# Substitutions in a nanobody designed against a MafI family immunity protein

The target was a MafI family immunity protein from Campylobacter concisus.

Target sequence: MIKKDNNLEFIHSILSKLLNNYEEKFTNLKMSDFIKNEMINMDYGEYGVVLEDLCVQLYEYDIKVSVEDFEMIKEAAKIIGINKDVYDFLRLV

Starting nanobody, numbered sequentially along the chain: QLQLVESGGGLVQAGGSMRLSCAASRNIGLLTVGWHRQAPGKQRELVAKIKPGGIKYADSVKGRFTISRDNTKNTVYLQMNSLKVEDTAVYYCAALDRSRAKFYWGQGTQVTVSS

Structure prediction before any mutation:
Amino acid sequence: MIKKDNNLEFIHSILSKLLNNYEEKFTNLKMSDFIKNEMINMDYGEYGVVLEDLCVQLYEYDIKVSVEDFEMIKEAAKIIGINKDVYDFLRLV
Amino acid sequence: QLQLVESGGGLVQAGGSMRLSCAASRNIGLLTVGWHRQAPGKQRELVAKIKPGGIKYADSVKGRFTISRDNTKNTVYLQMNSLKVEDTAVYYCAALDRSRAKFYWGQGTQVTVSS
């Protein structure tokens, strides 16, 4: 439990980068509110929700992820304690 | 809660055909339902998915596999033709309920294609 705050700051940084990386794609899909709402979830510390929601939308809209982004998703999931089934199905570029 | 049960897997010769079924415990007509597969030592990959807005196939299976849905039976099918040894994997049925941001996975069914 002692290292929890350091991990949360790191998770916040990763998820912010991921949301930024896909913001244009979601805007082009007329889903700019999705990014806005996930930033609100980040403000409330709902990082698991943010990661799961992002992976759901990437899957639903057939958005392929870069190797770099996939590794960030895996790292965040590991620290949050999210099952690999959330991201294991994502398509890579 | 949604339960998914795959069936129809087994051993088949290369060039052969096989049909997988995914039976759902409730209506799936508004969901995205798909088949994913995982070969030993590989990442799980999308094979095909079907949603109200259309159908998507992985490039490696286009023209050989067909996904279909029978909403009266709450069942999604994967017809696999011209099977190759490279198609050998555990095949998983998955459903996405977008309104709840929830994924549901089946237990998987083994497909083995022998040469």

All structures and binding effects here were predicted by a model, so experiments might show something different.

## Mutant 1: T32H

The nanobody's Thr32, in the CDR1 loop, formed a hydrogen bond with target Glu60. With histidine in its place, computed binding went down, and the starting design was retained. The mutant could not be placed reliably on the target, leaving its contacts unknown. A bulky, polar ring may have fitted poorly where the compact threonine had been.

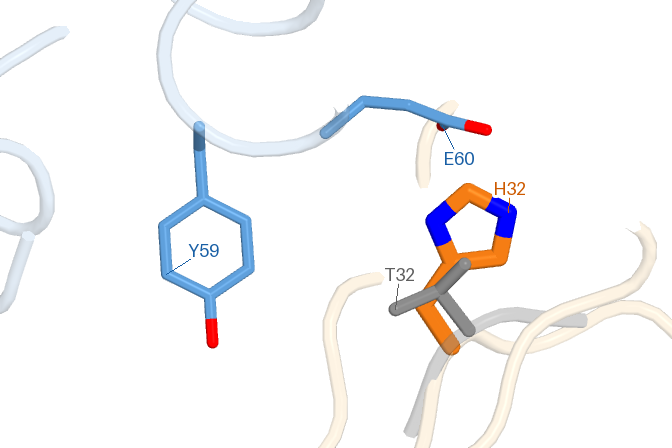
Close-up of T32H, with the old side chain in gray, the new one in orange, and target Tyr59 and Glu60 in blue. Throughout, dashed lines are the polar contacts of just the one model drawn; the text goes by what most predictions agree on, which may be fewer bonds.

## Mutant 2: G29I

Isoleucine replaced Gly29, a CDR1 residue with no consistent target contact. Computed binding stayed about level, and the substitution was not kept. Ile29 found no lasting partner either, which suggested that the added hydrophobic surface lay too far from the target to matter.

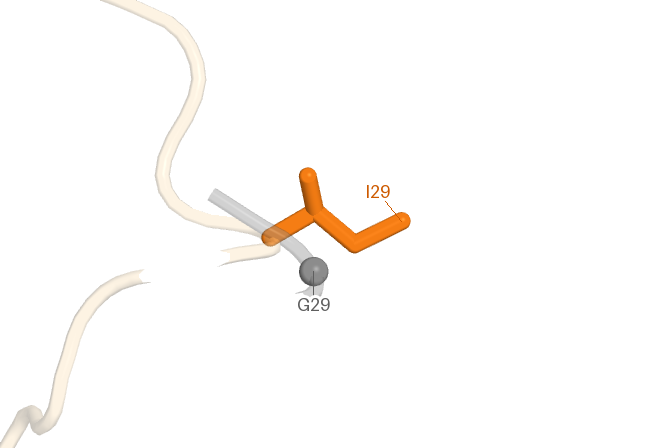
Close-up of G29I, with no target residue near enough to be drawn.

## Mutant 3: K51Y

In CDR2, Lys51 made a salt bridge with target Glu60 and a hydrogen bond to its backbone. Changing it to tyrosine sent computed binding down, so lysine stayed. No dependable bound arrangement emerged. One possibility was that the rigid aromatic ring could not be accommodated so close to the target's backbone.

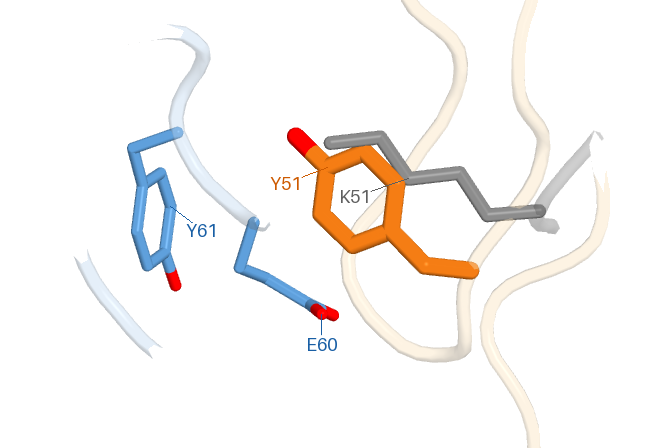
The K51Y substitution beside target Glu60 and Tyr61.

## Mutant 4: T32K

This mutant exchanged the nanobody's Thr32, the hydrogen-bond partner of target Glu60, for lysine. Computed binding went down, leaving the starting design as the best so far. The modelled complex was too uncertain to interpret. A positive charge near glutamate can look attractive, but lysine may have been too long and polar for this spot.

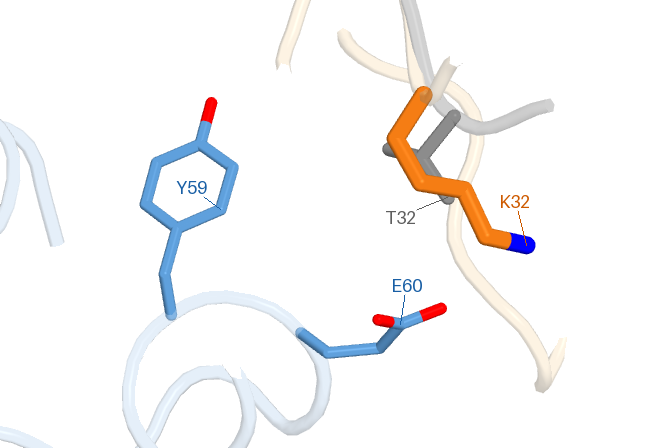
The T32K substitution with target Tyr59 and Glu60.

## Mutant 5: G53I

Gly53 in CDR2, which had no stable contact with the target, became isoleucine. There was little change in computed binding, and glycine was retained. The mutant's position on the target was uncertain, however, so the result was only weak evidence that a larger side chain fitted here.

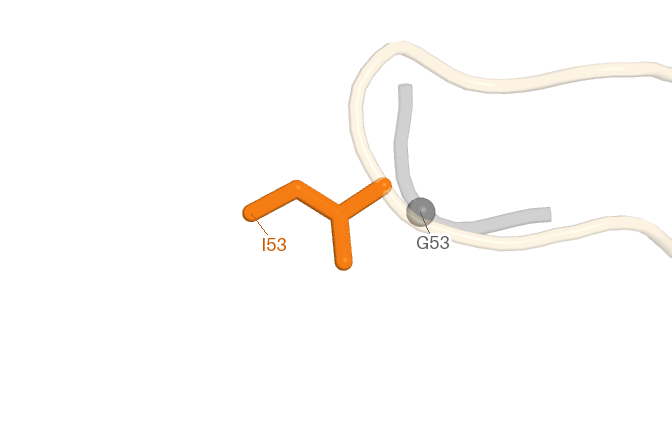
Close-up of G53I, where no target residue lies close enough to be shown.

## Mutant 6: P52R

Arginine was substituted for Pro52, another CDR2 residue without a consistent target partner. Computed binding went up, and this mutant became the best design so far.

Arg52 only grazed target Glu60, but other contacts changed. The nanobody's Lys51 moved its salt bridge from target Glu60 to Asp62, and its Leu96 lost contact with Glu60. Removing proline's backbone constraint may have let the loop settle differently, while the added positive charge probably suited this acidic patch.

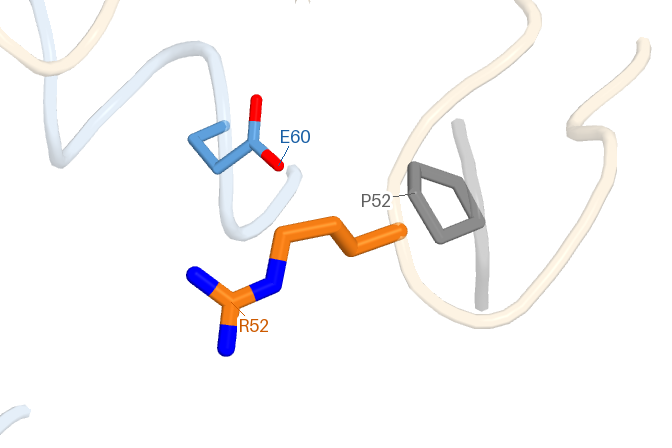
The P52R substitution next to target Glu60.

## Mutant 7: T32I

In the design carrying P52R, Thr32 still formed its hydrogen bond with target Glu60. Replacing it with isoleucine raised computed binding, and T32I was carried forward.

Ile32 rested against target Tyr59 and Glu60, and the nanobody shifted. Its Arg52 now lay against Glu60 and made a backbone hydrogen bond to it, while its Phe103 reached target Leu92. In the framework, His36 lost its hydrogen bond and packing with target Tyr59, and Leu46 left target Arg91. Isoleucine branches near the backbone, as threonine does, and this nonpolar shape probably fitted where histidine and lysine had not.

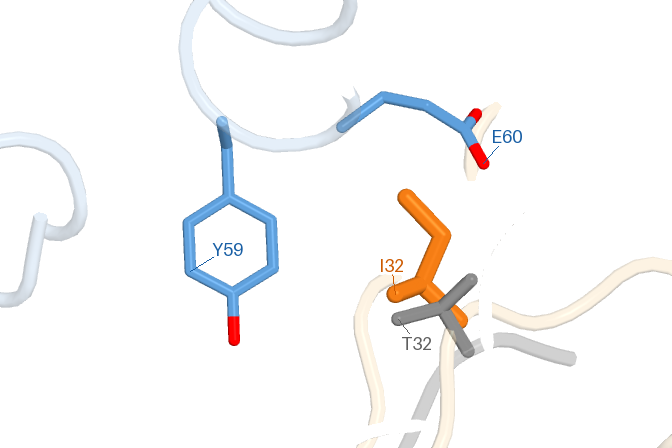
The T32I substitution alongside target Tyr59 and Glu60.

## Mutant 8: R100S

Arg100 in CDR3, which only brushed target Glu52, was shortened to serine. Computed binding went up, so R100S joined P52R and T32I. Ser100 had similarly marginal contact with Glu52, and the nanobody's Lys102 lost a salt bridge to target Asp85. These contacts did not explain the gain.

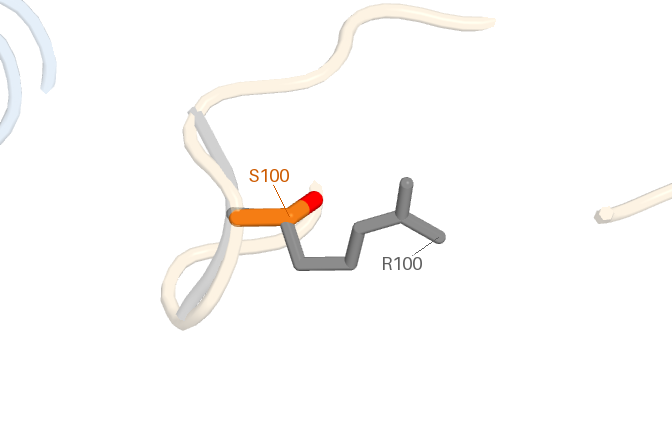
Close-up of R100S, with no target residue within drawing range.

## Mutant 9: K56E

Lys56 in CDR2 lay against target Asp62, and a substitution to glutamate reversed its charge. Computed binding fell sharply, and the mutant was discarded. Glu56 still touched Asp62, but now negative charges sat close together. Their repulsion was the likely cause, showing how a contact can persist while its chemistry turns unfavorable.

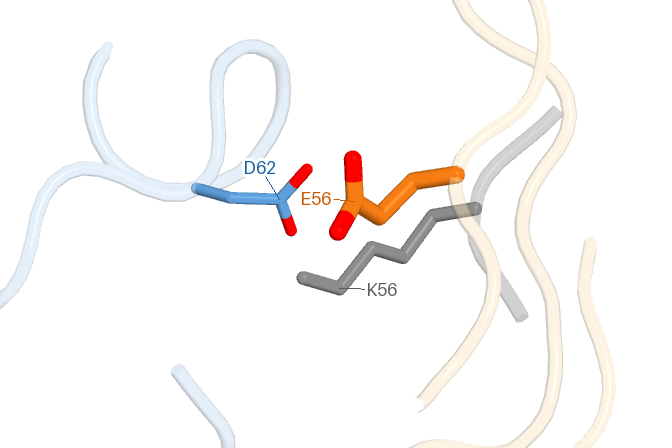
The K56E substitution beside target Asp62.

## Mutant 10: S100K

The nanobody's Ser100, in only glancing contact with target Glu52, was changed to lysine. This brought computed binding down, so serine remained. Lys100 made no persistent target contact. Together with the arginine result, this suggested that a long, positive side chain was unhelpful here, although the contacts did not reveal why.

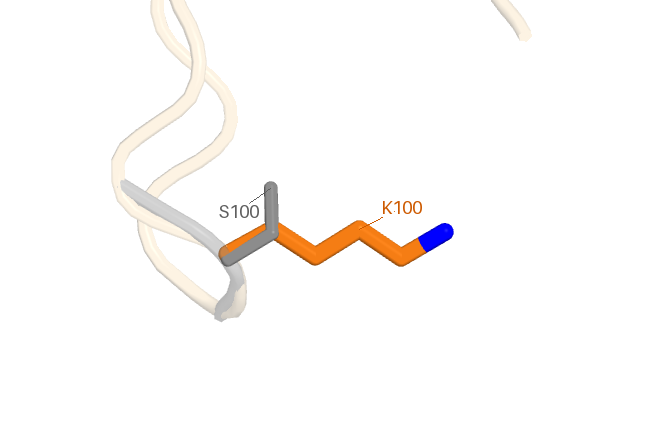
Close-up of S100K, with no target residue close enough to appear.

## Mutant 11: F103L

Phe103 in CDR3 nestled among target Tyr59, Phe89 and Leu92. When leucine took its place, computed binding went down, and phenylalanine was kept. Leu103 still met Phe89 but no longer reached Tyr59 or Leu92. Although also hydrophobic, leucine was apparently too small to span the patch.

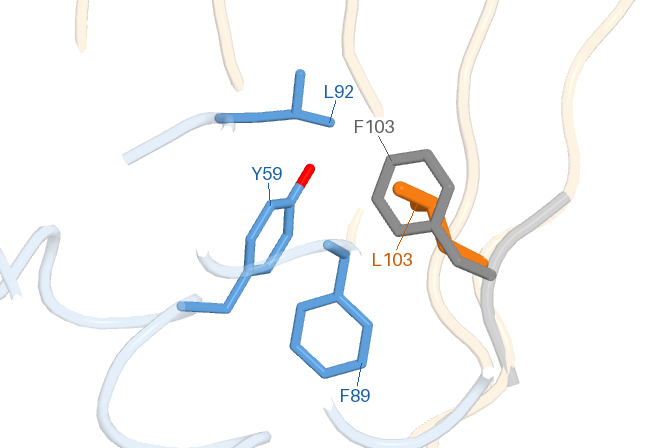
The F103L substitution among target Tyr59, Phe89 and Leu92.

## Mutant 12: R98N

Asparagine replaced CDR3's Arg98, which leaned on target Val56 and formed a salt bridge with Glu60. A large drop in computed binding followed, and the substitution was rejected. The model gave no trustworthy placement for this mutant. Being short and neutral, asparagine probably could supply neither arginine's reach nor its attraction to glutamate.

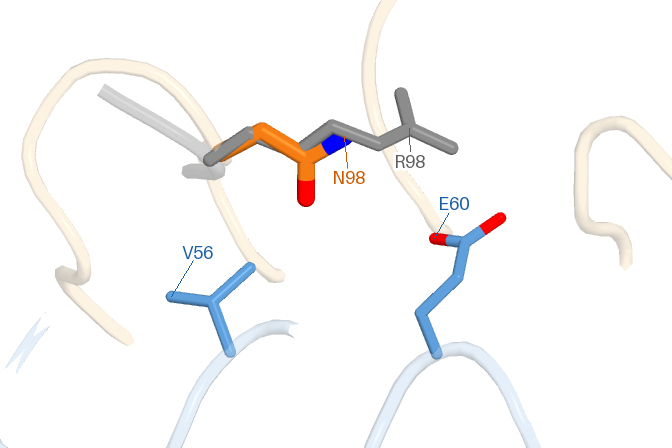
The R98N substitution with target Val56 and Glu60.

## Mutant 13: L96F

Leu96 in CDR3 sat against target Val56, Tyr59 and Phe89. Enlarging it to phenylalanine drove computed binding far down, so leucine stayed. The new contacts could not be assigned with confidence. Leucine may already have filled the available space, leaving no room for a broad, rigid ring.

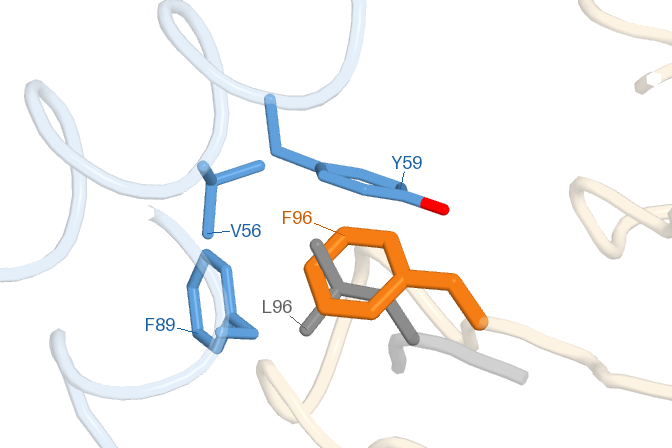
The L96F substitution near target Val56, Tyr59 and Phe89.

## Mutant 14: F103W

Here tryptophan replaced the nanobody's Phe103, which contacted target Tyr59, Phe89 and Leu92. Computed binding went down steeply, and the best design so far was unchanged.

Trp103 held on to Tyr59 and Phe89 and added a hydrogen bond to the backbone of target Asp85, but lost Leu92. The nanobody's Leu96 also parted from Phe89, and its Trp105 from Leu92. The larger ring seemed to disrupt neighboring packing at a cost the hydrogen bond could not repay.

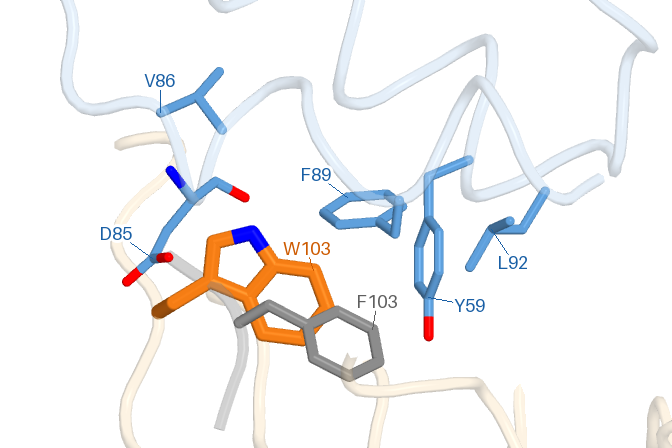
The F103W substitution with target Tyr59, Asp85, Val86, Phe89 and Leu92.

## Mutant 15: K49Q

Lys49 in CDR2 lay along target Tyr59, hydrogen-bonded to its backbone and made a salt bridge with Asp62. With glutamine there, computed binding held roughly steady, and the substitution was not adopted.

Gln49 formed a hydrogen bond with Tyr59. Meanwhile, the nanobody's Lys51 gained packing against Tyr59 and a hydrogen bond to its backbone, and its Lys56 went from simply touching Asp62 to forming a salt bridge with it. These lysines appeared to compensate for the missing one.

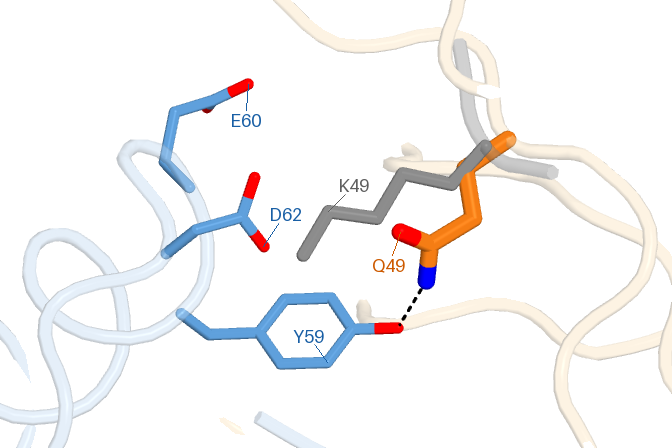
The K49Q substitution beside target Tyr59, Glu60 and Asp62.

## Mutant 16: R52L

The nanobody's Arg52, which rested against target Glu60 and made a backbone hydrogen bond to it, became leucine. Computed binding dropped heavily, so arginine was retained.

Leu52 scarcely reached Glu60. New hydrogen bonds appeared from the nanobody's His36 to target Tyr59 and from its Lys51 to the Glu60 backbone, but evidently did not compensate. The earlier benefit of P52R therefore probably depended on arginine itself, beyond the removal of proline.

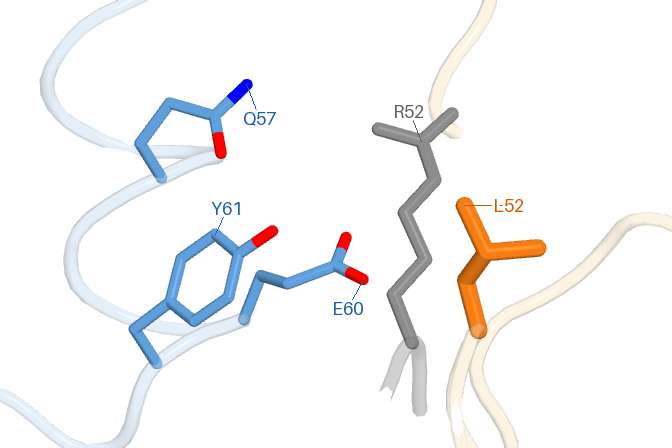
The R52L substitution near target Gln57, Glu60 and Tyr61.

## Mutant 17: K51S

Serine replaced Lys51 in CDR2, which at this stage touched target Glu60 and formed a salt bridge with Asp62. Computed binding went up by a large margin, and the substitution was kept.

Ser51 stayed against Glu60 and hydrogen-bonded to its backbone. The nanobody's Arg52 gained a salt bridge with Glu60 and contact with target Tyr61. A small residue at position 51 may have given that arginine room to engage, consistent with the poor result for bulky tyrosine, although that was tested in the starting design.

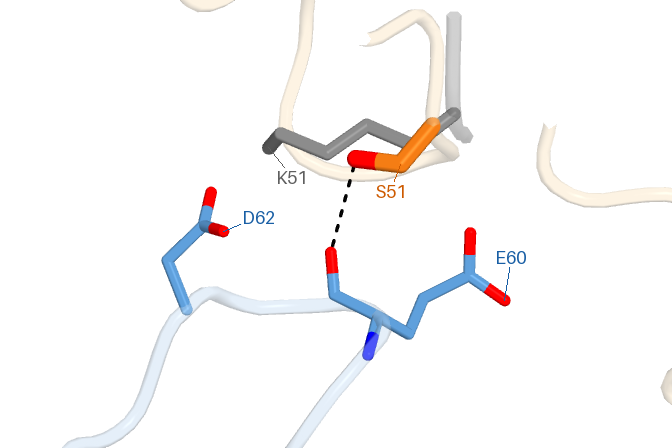
The K51S substitution with target Glu60 and Asp62.

## The design combining T32I, K51S, P52R and R100S

Mutant 17 was the best design overall, with computed binding far above that of the starting nanobody and a confidently predicted interface.

Final sequence: QLQLVESGGGLVQAGGSMRLSCAASRNIGLLIVGWHRQAPGKQRELVAKISRGGIKYADSVKGRFTISRDNTKNTVYLQMNSLKVEDTAVYYCAALDRSSAKFYWGQGTQVTVSS

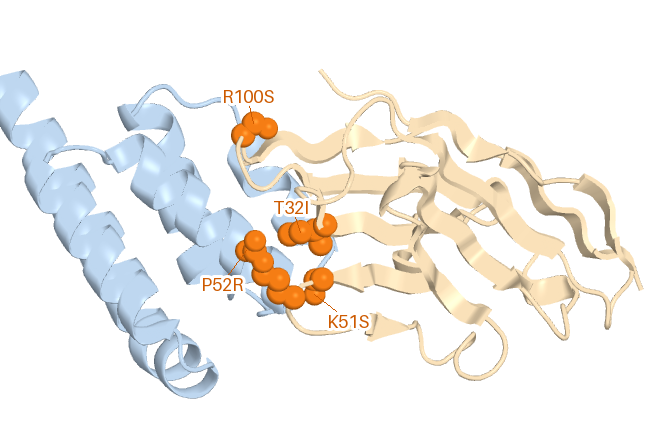
The whole final complex, with the target in pale blue, the nanobody in pale orange and the side chains that differ from the start as orange spheres.

## What the predictions favored against this target

Around the target's acidic Glu60 and Asp62, the predictions favored well-placed positive side chains. Arginine at nanobody positions 52 and 98 paired with Glu60, while Lys49 paired with Asp62 but could be replaced by glutamine. Between these charges, shape seemed to matter: position 51 did best with a small serine bonded to the target's backbone, and position 32 with a branched, nonpolar isoleucine against target Tyr59 and Glu60.

On the hydrophobic surface formed by target Val56, Tyr59, Phe89 and Leu92, the predictions favored closely matched sizes, namely leucine at nanobody position 96 and phenylalanine at 103. Framework His36 and Trp105 added contact with target Leu92, and CDR3's Ala101 met target Glu52 and Val86.

The substitutions to avoid in the nanobody, by these predictions, were a negative charge at 56, loss of arginine at 52 or 98, histidine or lysine at 32, tyrosine at 51, and a long positive side chain at 100. Enlarging Leu96 or Phe103 was especially costly to computed binding, and shrinking Phe103 also lowered it.